Biochemist: The target is a DNA-binding response regulator from Gemmatimonadota.

Target sequence: MKRILIVEDNVDLASGLKRNLEVEGHKAVVAGTAADAIETCMREAPDLLVLDLGLPDRDGYYVLEQLRSRGCNAPVLILSARGLEADKVKGFRLGADDYVTKPFGVVELMARIGAHLRRAGADDASANGGALGDDALQQRFGLTDRQVEVARLLAQGLSNAEIAETLGLSTYTARNHTEAVLLKLGASTRARVGAILRGQA

Starting binder: MSELERRMRKFWRRFRRKFGLGEFTFEDLLRAAERAKRLLGVRDISSMDDLELRRFLAFALGNYVQRAEERARRQ

Co-folded model of the target and the binder:
């Protein structure tokens, strides 16, 4: 049994998603505003967030920023009508783990939620091997925990497909993480990532 | 009775038992399903496989329960 926070002001959408999660044996809590979402996340410590960007008080990017700055590392799946590539890149740069556009297939959404929950339970944040530590990377480059994992795999020379397989992501999601990591590192190519993580750039 | 209706009644009975919804009629599910079709942009549920249909009907059930709770608060 996992706890999911649904951040969504559309009551019909939220209640439909909540019931689907309950059918799977999870507990779901709904927050209809950005302020409520932040408070609820701190109180409930959810295992995953489903986050709409279009909230009545602040946009969902604000929620994501606030949660990450407060040390919440739970997977975040953005669910939004905004489908431009720039919107998706911004989400991944701020530390989202997935991005699903509206309208969506409920089967697809539930499968993505399940995958992120399984990975969160199985993740192993292995040692850094004498390079910059995870804390140093996060402080210096602003990488999230997930982005550190992606950066480590990029430094090993893995393709987006191999990163996706290793982390239990779609190839599309892995590509977006890769792009966000490269931008945060200031890396012109994926070949530069290893040197940067070793402190040589 | 149509094949779709038979499948919907199967999930309706399962949901009613699972969530203890003794007052949840099949007609309630049908009305909720029509609303869910509009919200999700679904035109035709008869071609859904059992996983798709289950997910869709669970979504509709969620909408029903939320509206029922809202009505109870007004009383």
């Amino acid at each position: 049994m996992k706890r999911i926070l649904i951040v969504e002001d559309n009551v019909d959408l939220a209640s439909g998603l909540k019931r689907n999660l309950e059918v799977e044996g999870h507990k779901a809590v709904v927050a209809g505003t950005a302020a409520d979402a932040i408070e609820t996340c701190m109180r409930e410590a959810p295992d995953l967030l489903v986050l709409d960007l279009g909230l009545p008080d602040r946009d969902g990017y604000y929620v994501l920023e606030q949660l990450r700055s407060r040390g919440c590392n739970a997977p975040v799946l953005i669910l939004s009508a905004r489908g431009l590539e720039a919107d998706k890149v911004k989400g991944f740069r701020l530390g989202a783990d997935d991005y699903v556009t509206k309208p969506f297939g409920v089967v697809e959404l539930m499968a993505r939620i399940g995958a992120h929950l399984r990975r969160a339970g199985a993740d192993d944040a292995s040692a850094n091997g004498g390079a910059l530590g995870d804390d140093a990377l996060q402080q210096r480059f602003g990488l999230t925990d997930r982005q550190v994992e992606v950066a480590r795999l990029l430094a090993q020379g893995l393709s987006n497909a191999e990163i996706a397989e290793t982390l239990g992501l779609s190839t599309y999601t892995a590509r977006n993480h890769t792009e966000a990591v490269l931008l945060k590192l200031g890396a012109s190519t994926r070949a530069r990532v290893g040197a940067i993580l070793r402190g040589q750039a | 009775m149509s094949e779709l209706e038979r499948r919907m009644r199967k999930f309706w009975r399962r949901f009613r038992r699972k969530f203890g919804l003794g007052e949840f009629t099949f007609e309630d599910l049908l009305r909720a399903a029509e609303r869910a079709k509009r919200l999700l942009g679904v035109r035709d549920i008869s071609s859904m496989d059992d996983l798709e249909l289950r997910r869709f009907l669970a979504f509709a059930l969620g909408n029903y329960v939320q509206r029922a709770e809202e009505r109870a608060r007004r009383q």

All structures and outcomes here are computed predictions, untested by experiment.

The first trial is E52V, in the binder's helix 3, where the glutamate packs against target V107. Does it help, hurt or make no difference?

Structural biologist: It is predicted to hurt badly. Valine still reaches V107, so the contacts don't explain the loss. Its branched side chain may suit the helix less well, or the charge may matter. The starting design remains the incumbent.

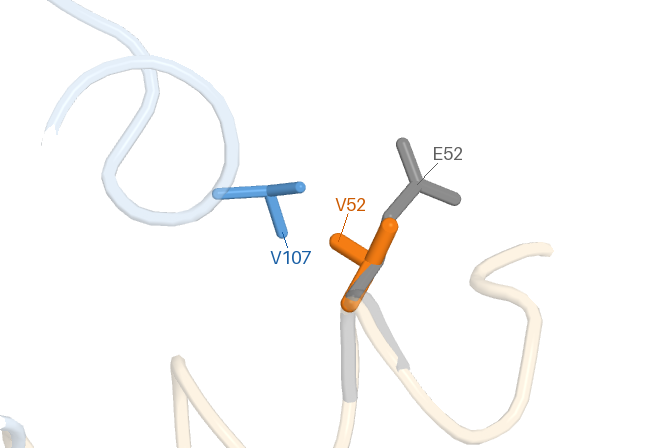
E52V beside target V107, with the old side chain gray, the new one orange and target residues blue. Dashes in these pictures mark polar contacts in a single prediction; only those that persist from model to model count as bonds in the text.

Biochemist: Binder N63, in helix 3, packs against target D12 and hydrogen bonds to its backbone and to S15. Is N63R a better binder than the incumbent?

Structural biologist: No, they are predicted to be on par, and N63 stays. Arginine forms a salt bridge with D12, keeps a hydrogen bond to S15 and reaches V11. Elsewhere, contacts shift both ways: binder L40 gains a backbone hydrogen bond to target F104, but binder F19 loses target V23, and binder K18 nears the like charge of target R19. The gains and losses may cancel.

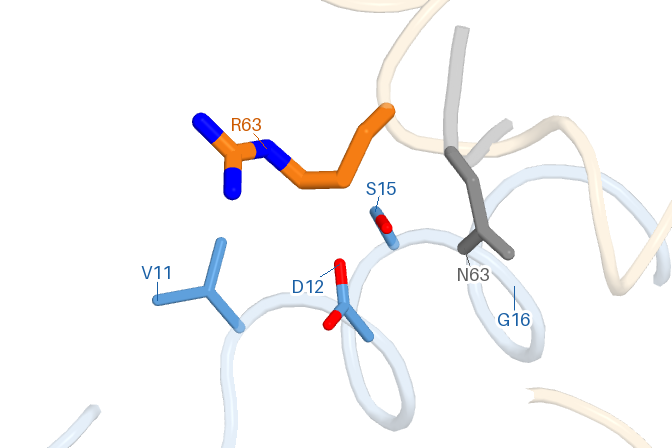
N63R with target V11, D12, S15 and G16.

Biochemist: Next come L40A, E52A and N63H together. L40, in helix 2, rests on target F104 and V106, E52 on V107, and N63 bonds to D12 and S15. Do they disrupt association?

Structural biologist: Yes, severely in the prediction, which finds no reliable placement for the binder. The alanines probably leave hydrophobic target surface uncovered, but no single substitution can be blamed.

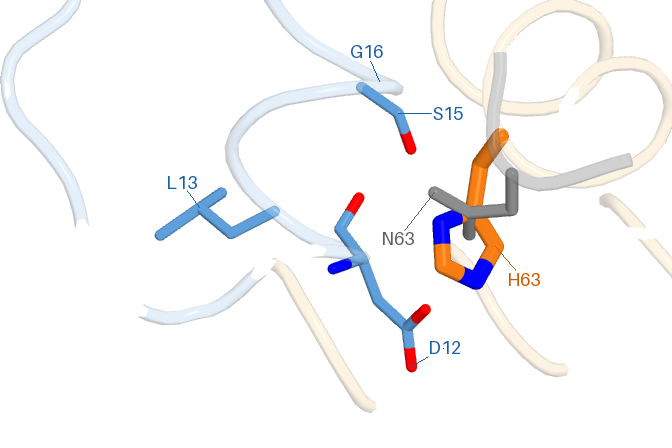
N63H with target D12, L13, S15 and G16.

Biochemist: Take L39I with V65L. L39, in helix 2, lies against target D12 and L13, while V65, in helix 3, grazes target R19. I need something at least as good as the incumbent. Does this clear the bar?

Structural biologist: Yes, it is predicted to surpass it, and both substitutions carry forward. I39 keeps D12 but loses L13, and L65 still only grazes R19, so the contacts offer no explanation. Leucine generally suits helices better than valine, which may help at 65, though the two effects can't be separated.

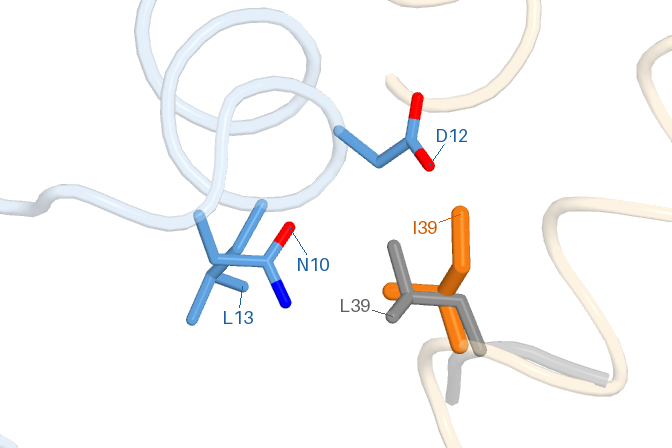
L39I with target N10, D12 and L13.

Biochemist: Now R35N, N63D and Q66F. R35, in helix 2, makes a salt bridge with target D12. N63 hydrogen bonds to D12 and S15, and Q66, in helix 3, packs against V11 and S15. Does this variant retain less affinity?

Structural biologist: Yes, far less is predicted, and its position on the target is uncertain. Removing a positive partner of D12 while placing a negative charge nearby plausibly causes repulsion. The bulky phenylalanine could also contribute.

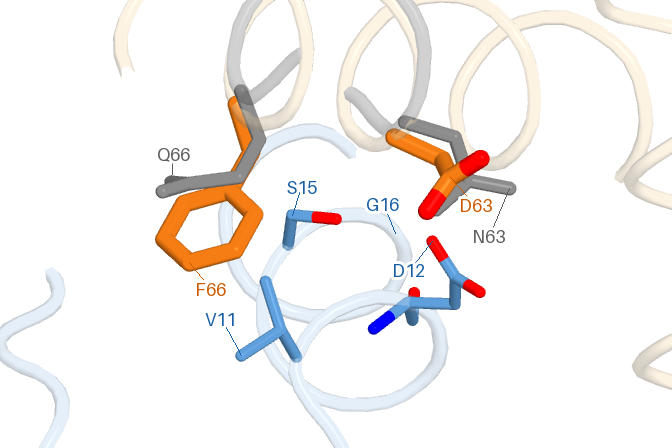
N63D and Q66F laid onto the earlier design's pose, with target V11, D12, S15 and G16.

Biochemist: How do you rate R31A in helix 2, I45T in a loop and F56V in helix 3? None of the original residues touches the target consistently.

Structural biologist: They are predicted to help, and all three join the incumbent. A31 and T45 make no lasting contact, and V56 just brushes target V106. Binder F19 gains contact with target E22, and binder F59 with target D12. The helices may settle a little differently, but no one substitution can take the credit.

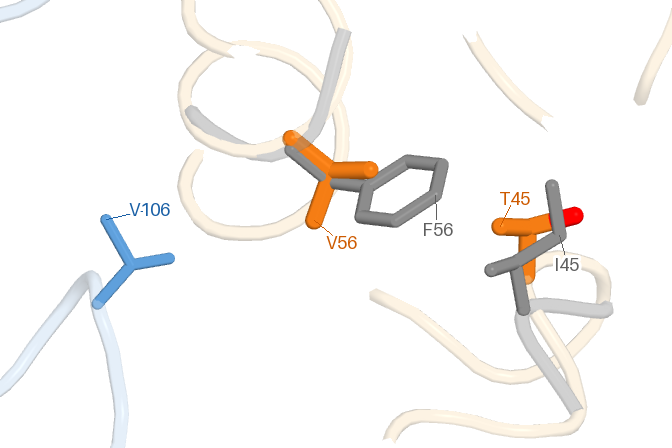
F56V and I45T, with target V106.

Biochemist: K18, in the binder's helix 1, lies against target V23, and L40 covers F104 and V106. Do K18W and L40W make a better binder?

Structural biologist: No, a much poorer one by prediction, with no dependable bound structure. Tryptophan offers more hydrophobic surface, but its rigid rings may not fit at one or both sites.

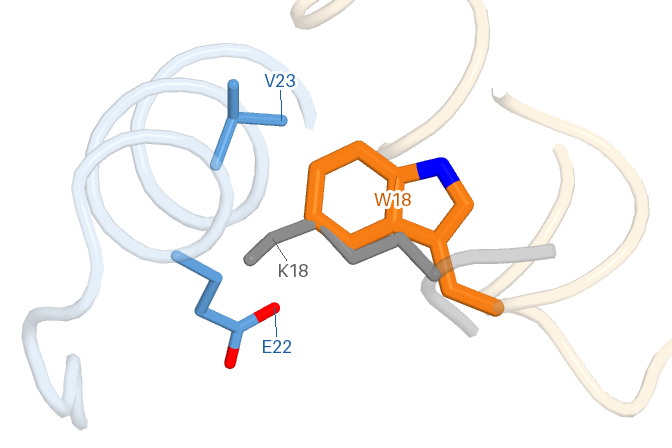
K18W laid onto the earlier design's pose, with target E22 and V23.

Biochemist: The next trial changes helix 3 with L51S, F59R and L65Q. L51 packs against target V107, F59 spans D12, L13, G16 and L17, and L65 skims R19. Is association disrupted?

Structural biologist: Yes, the predicted loss is large, and the binder finds no clear seat. All three trade hydrophobic side chains for polar ones. Target G16 has no side chain, leaving room for a flat ring to lie close to the helix, and arginine is probably a poor replacement there. That remains an inference from a combined change.

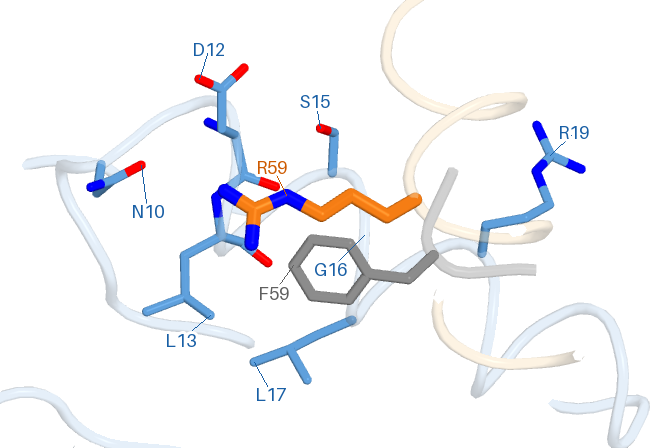
F59R laid onto the earlier design's pose, with target N10, D12, L13, S15, G16, L17 and R19.

Biochemist: What about L51I, F59A and L61D? L51 and F59 have those same contacts, and L61, also in helix 3, packs along target R19. Does this at least match the incumbent?

Structural biologist: No, it is predicted to fall far short, without a trustworthy pose. Alanine would leave a gap where the ring was. Aspartate might pair with R19, but would give up leucine's packing along the arginine's carbon chain. Any of the three could contribute.

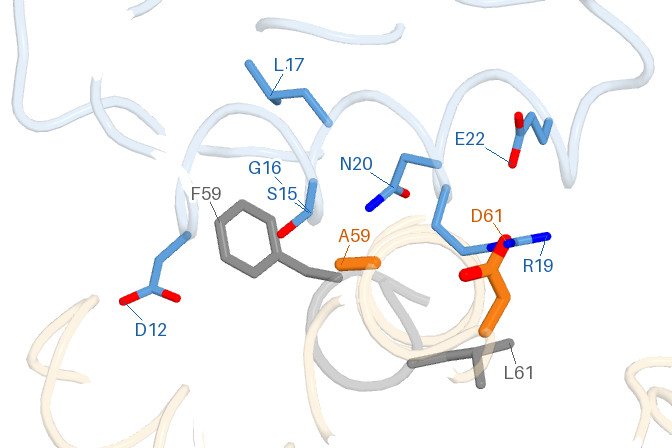
F59A and L61D laid onto the earlier design's pose, with target D12, S15, G16, L17, R19, N20 and E22.

Biochemist: Now L40V alone, at the leucine covering target F104 and V106. Does it retain less affinity?

Structural biologist: Yes, plainly less in the prediction. Valine loses V106 and hardly reaches F104, while binder F59 loses target D12. This patch seems to need leucine's reach, which also fits the poor result with alanine, although the tryptophan variant suggests that bulk alone is not enough.

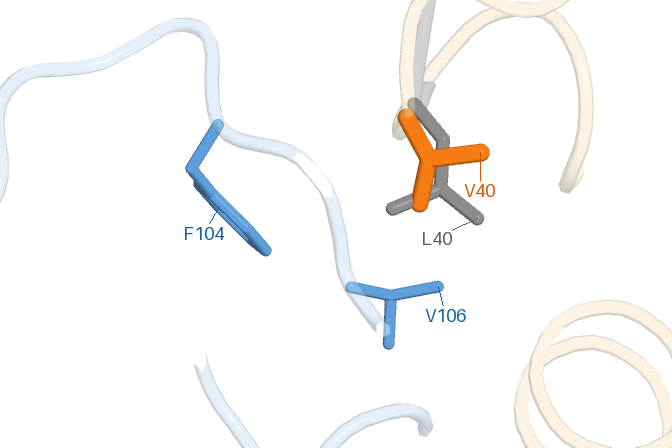
L40V with target F104 and V106.

Biochemist: Rate R55W with G62S, both in helix 3. R55 forms a salt bridge with target E24, has a hydrogen bond with N20 involving backbone, and packs against V106, V107 and M110. G62 lightly touches target S15, G16 and R19.

Structural biologist: They are predicted to hurt greatly, leaving the binding arrangement unresolved. Arginine supplies both a long carbon chain for packing and a charged tip, and tryptophan cannot make that salt bridge. Serine may also crowd the place where glycine approaches the target.

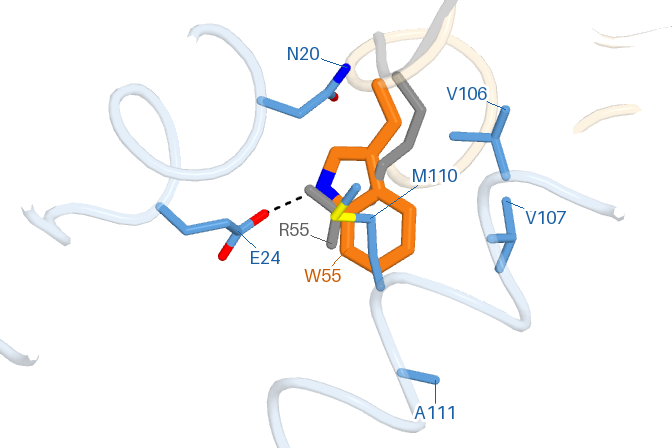
R55W with target N20, E24, V106, V107, M110 and A111.

Biochemist: R54, in helix 3, also has a salt bridge with target E24. Is R54K a better binder than the incumbent?

Structural biologist: Yes, it is predicted to be better, and it becomes the incumbent. Lysine keeps the salt bridge, so the contacts don't reveal why. Perhaps its smaller charged group fits more easily beside binder R55, which shares E24.

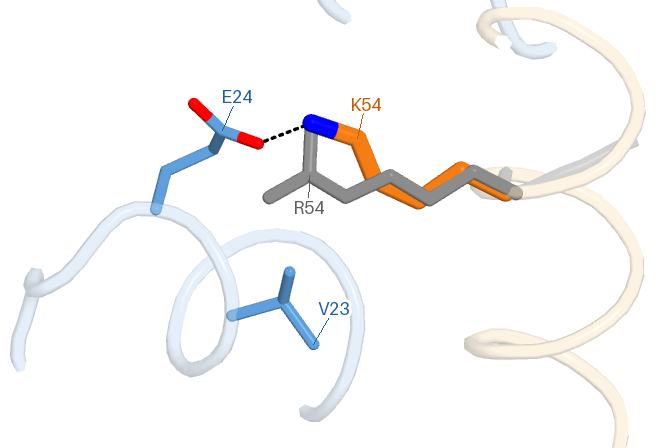
R54K with target V23 and E24.

Biochemist: In helix 3, A58 sits against target N20, and F59 against D12, L13 and G16. Do A58H and F59H disrupt association?

Structural biologist: Yes, heavily according to the prediction, which yields no convincing complex. Histidine may be too large for the space at 58, too polar to replace phenylalanine at 59, or both.

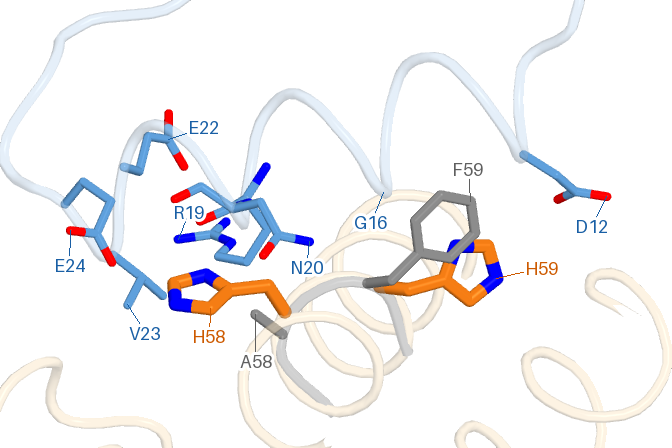
F59H and A58H laid onto the earlier design's pose, with target D12, G16, R19, N20, E22, V23 and E24.

Biochemist: Consider L61Y with E70Q. L61 lies along target R19, and E70, further down helix 3, just brushes V11. Does the pair reach the incumbent's standard?

Structural biologist: No, it falls well short in the prediction. Both positions keep their contacts, and binder I39 gains target L13. However, binder K18 loses target V23, binder F19 loses E22, and the K54 salt bridge to E24 breaks. The larger ring may push neighbouring parts of the binder away, though E70Q could play a part.

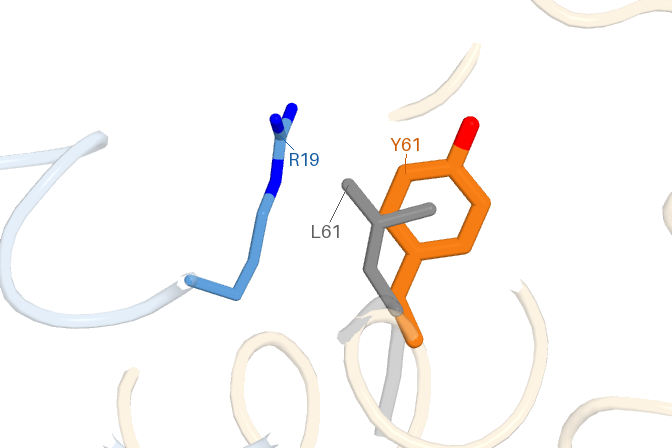
L61Y with target R19.

Biochemist: And L61W with L65Y, where L61 packs against target R19 and L65 only skims it? Is less affinity retained?

Structural biologist: Yes, much less is expected. The new residues meet R19 much as before, but binder K18 again loses target V23 and binder F19 loses E22. Both variants with a ring at 61 shed these contacts, suggesting that bulk there displaces helix 1, although neither isolates it.

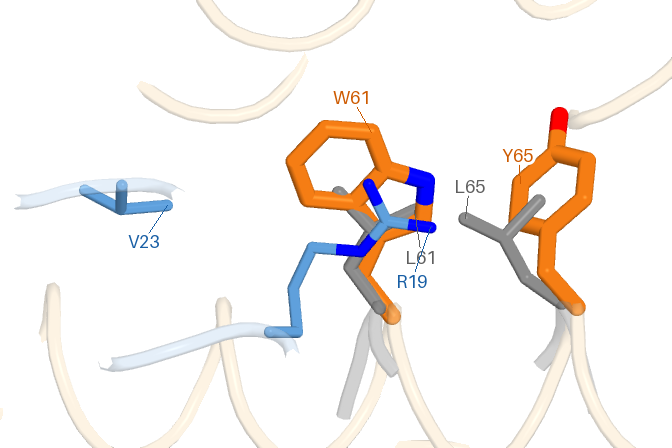
L61W and L65Y with target R19 and V23.

Biochemist: Rate R55K with F59L. R55 engages target N20, E24, V106, V107 and M110, and F59 covers D12, L13 and G16.

Structural biologist: They are predicted to hurt severely, with no well-defined pose. Lysine keeps the charge but lacks arginine's broad hydrogen-bonding tip, and leucine stays hydrophobic but lacks the flat ring. Shape probably matters at one or both positions.

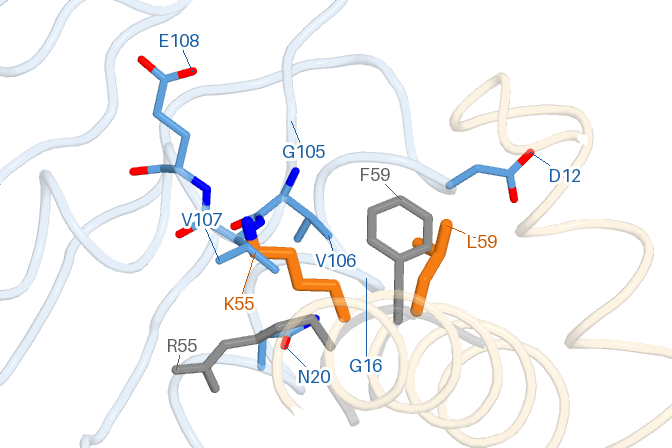
R55K and F59L laid onto the earlier design's pose, with target D12, G16, N20, G105, V106, V107 and E108.

Biochemist: Take F15M, L51Q and N63S. Binder F15, in helix 1, packs against target V23, L51 against V107, and N63 bonds to D12 and S15. Is this a better binder?

Structural biologist: No, it is predicted to be far poorer. Q51 still meets V107, and S63 hydrogen bonds to D12 but loses S15, to which binder G62 now bonds. M15 has no stable contact, binder K18 and F19 both leave target V23, and F19 also loses E22. Helix 1 losing its hold is a plausible cause, though the substitutions can't be judged separately.

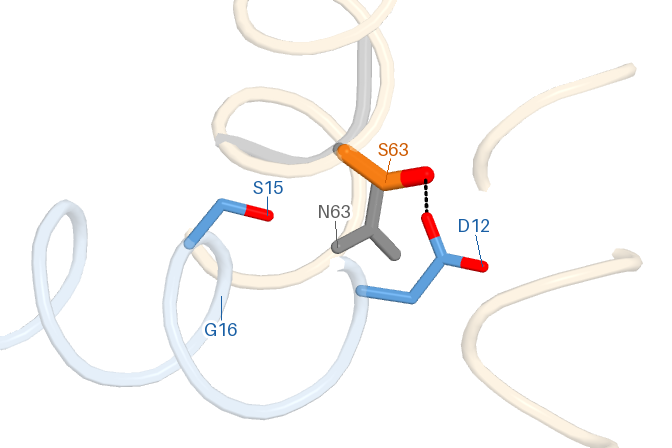
N63S with target D12, S15 and G16.

Biochemist: Which design is best overall?

Structural biologist: The one carrying R31A, L39I, I45T, R54K, F56V and V65L. It is predicted to be far better than the start, with a confidently modelled interface.

Final binder: MSELERRMRKFWRRFRRKFGLGEFTFEDLLAAAERAKRILGVRDTSSMDDLELKRVLAFALGNYLQRAEERARRQ

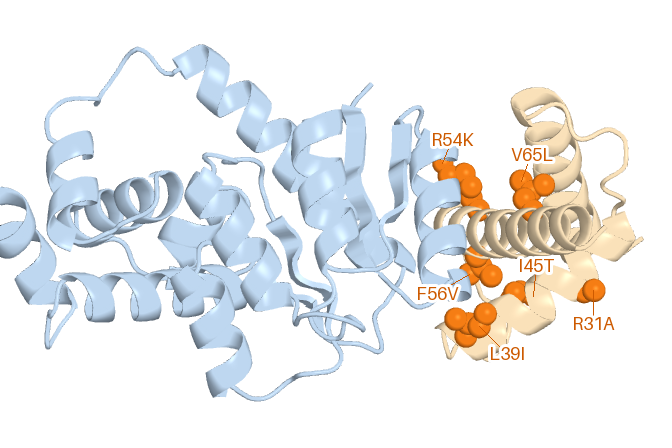
The final complex, with the target pale blue, the binder pale orange and side chains that differ from the start as orange spheres.

Biochemist: So what does this target want from a binder?

Structural biologist: The predictions favor keeping helix 3 as the main contact surface: arginine at 55 spanning target E24 and the hydrophobic V106, V107 and M110, phenylalanine at 59 over L13 and G16, small residues at 58 and 62, and leucine at 61 along R19. That evidence comes mostly from combined substitutions. Single substitutions favor leucine over valine at 40, glutamate over valine at 52, and lysine over arginine at 54.

Around target D12 and S15, they favor polar or positive partners, with asparagine or arginine at 63 and R67 pairing with D12. Binder L51 covers target V107, while binder F15, K18 and F19 hold helix 1 against target V23.

The predictions argue against negative charge near D12, large rings at 61, and shrinking or adding polarity to the hydrophobic anchors. The predicted gains come from conservative swaps and changes at the margins that leave those anchors in place.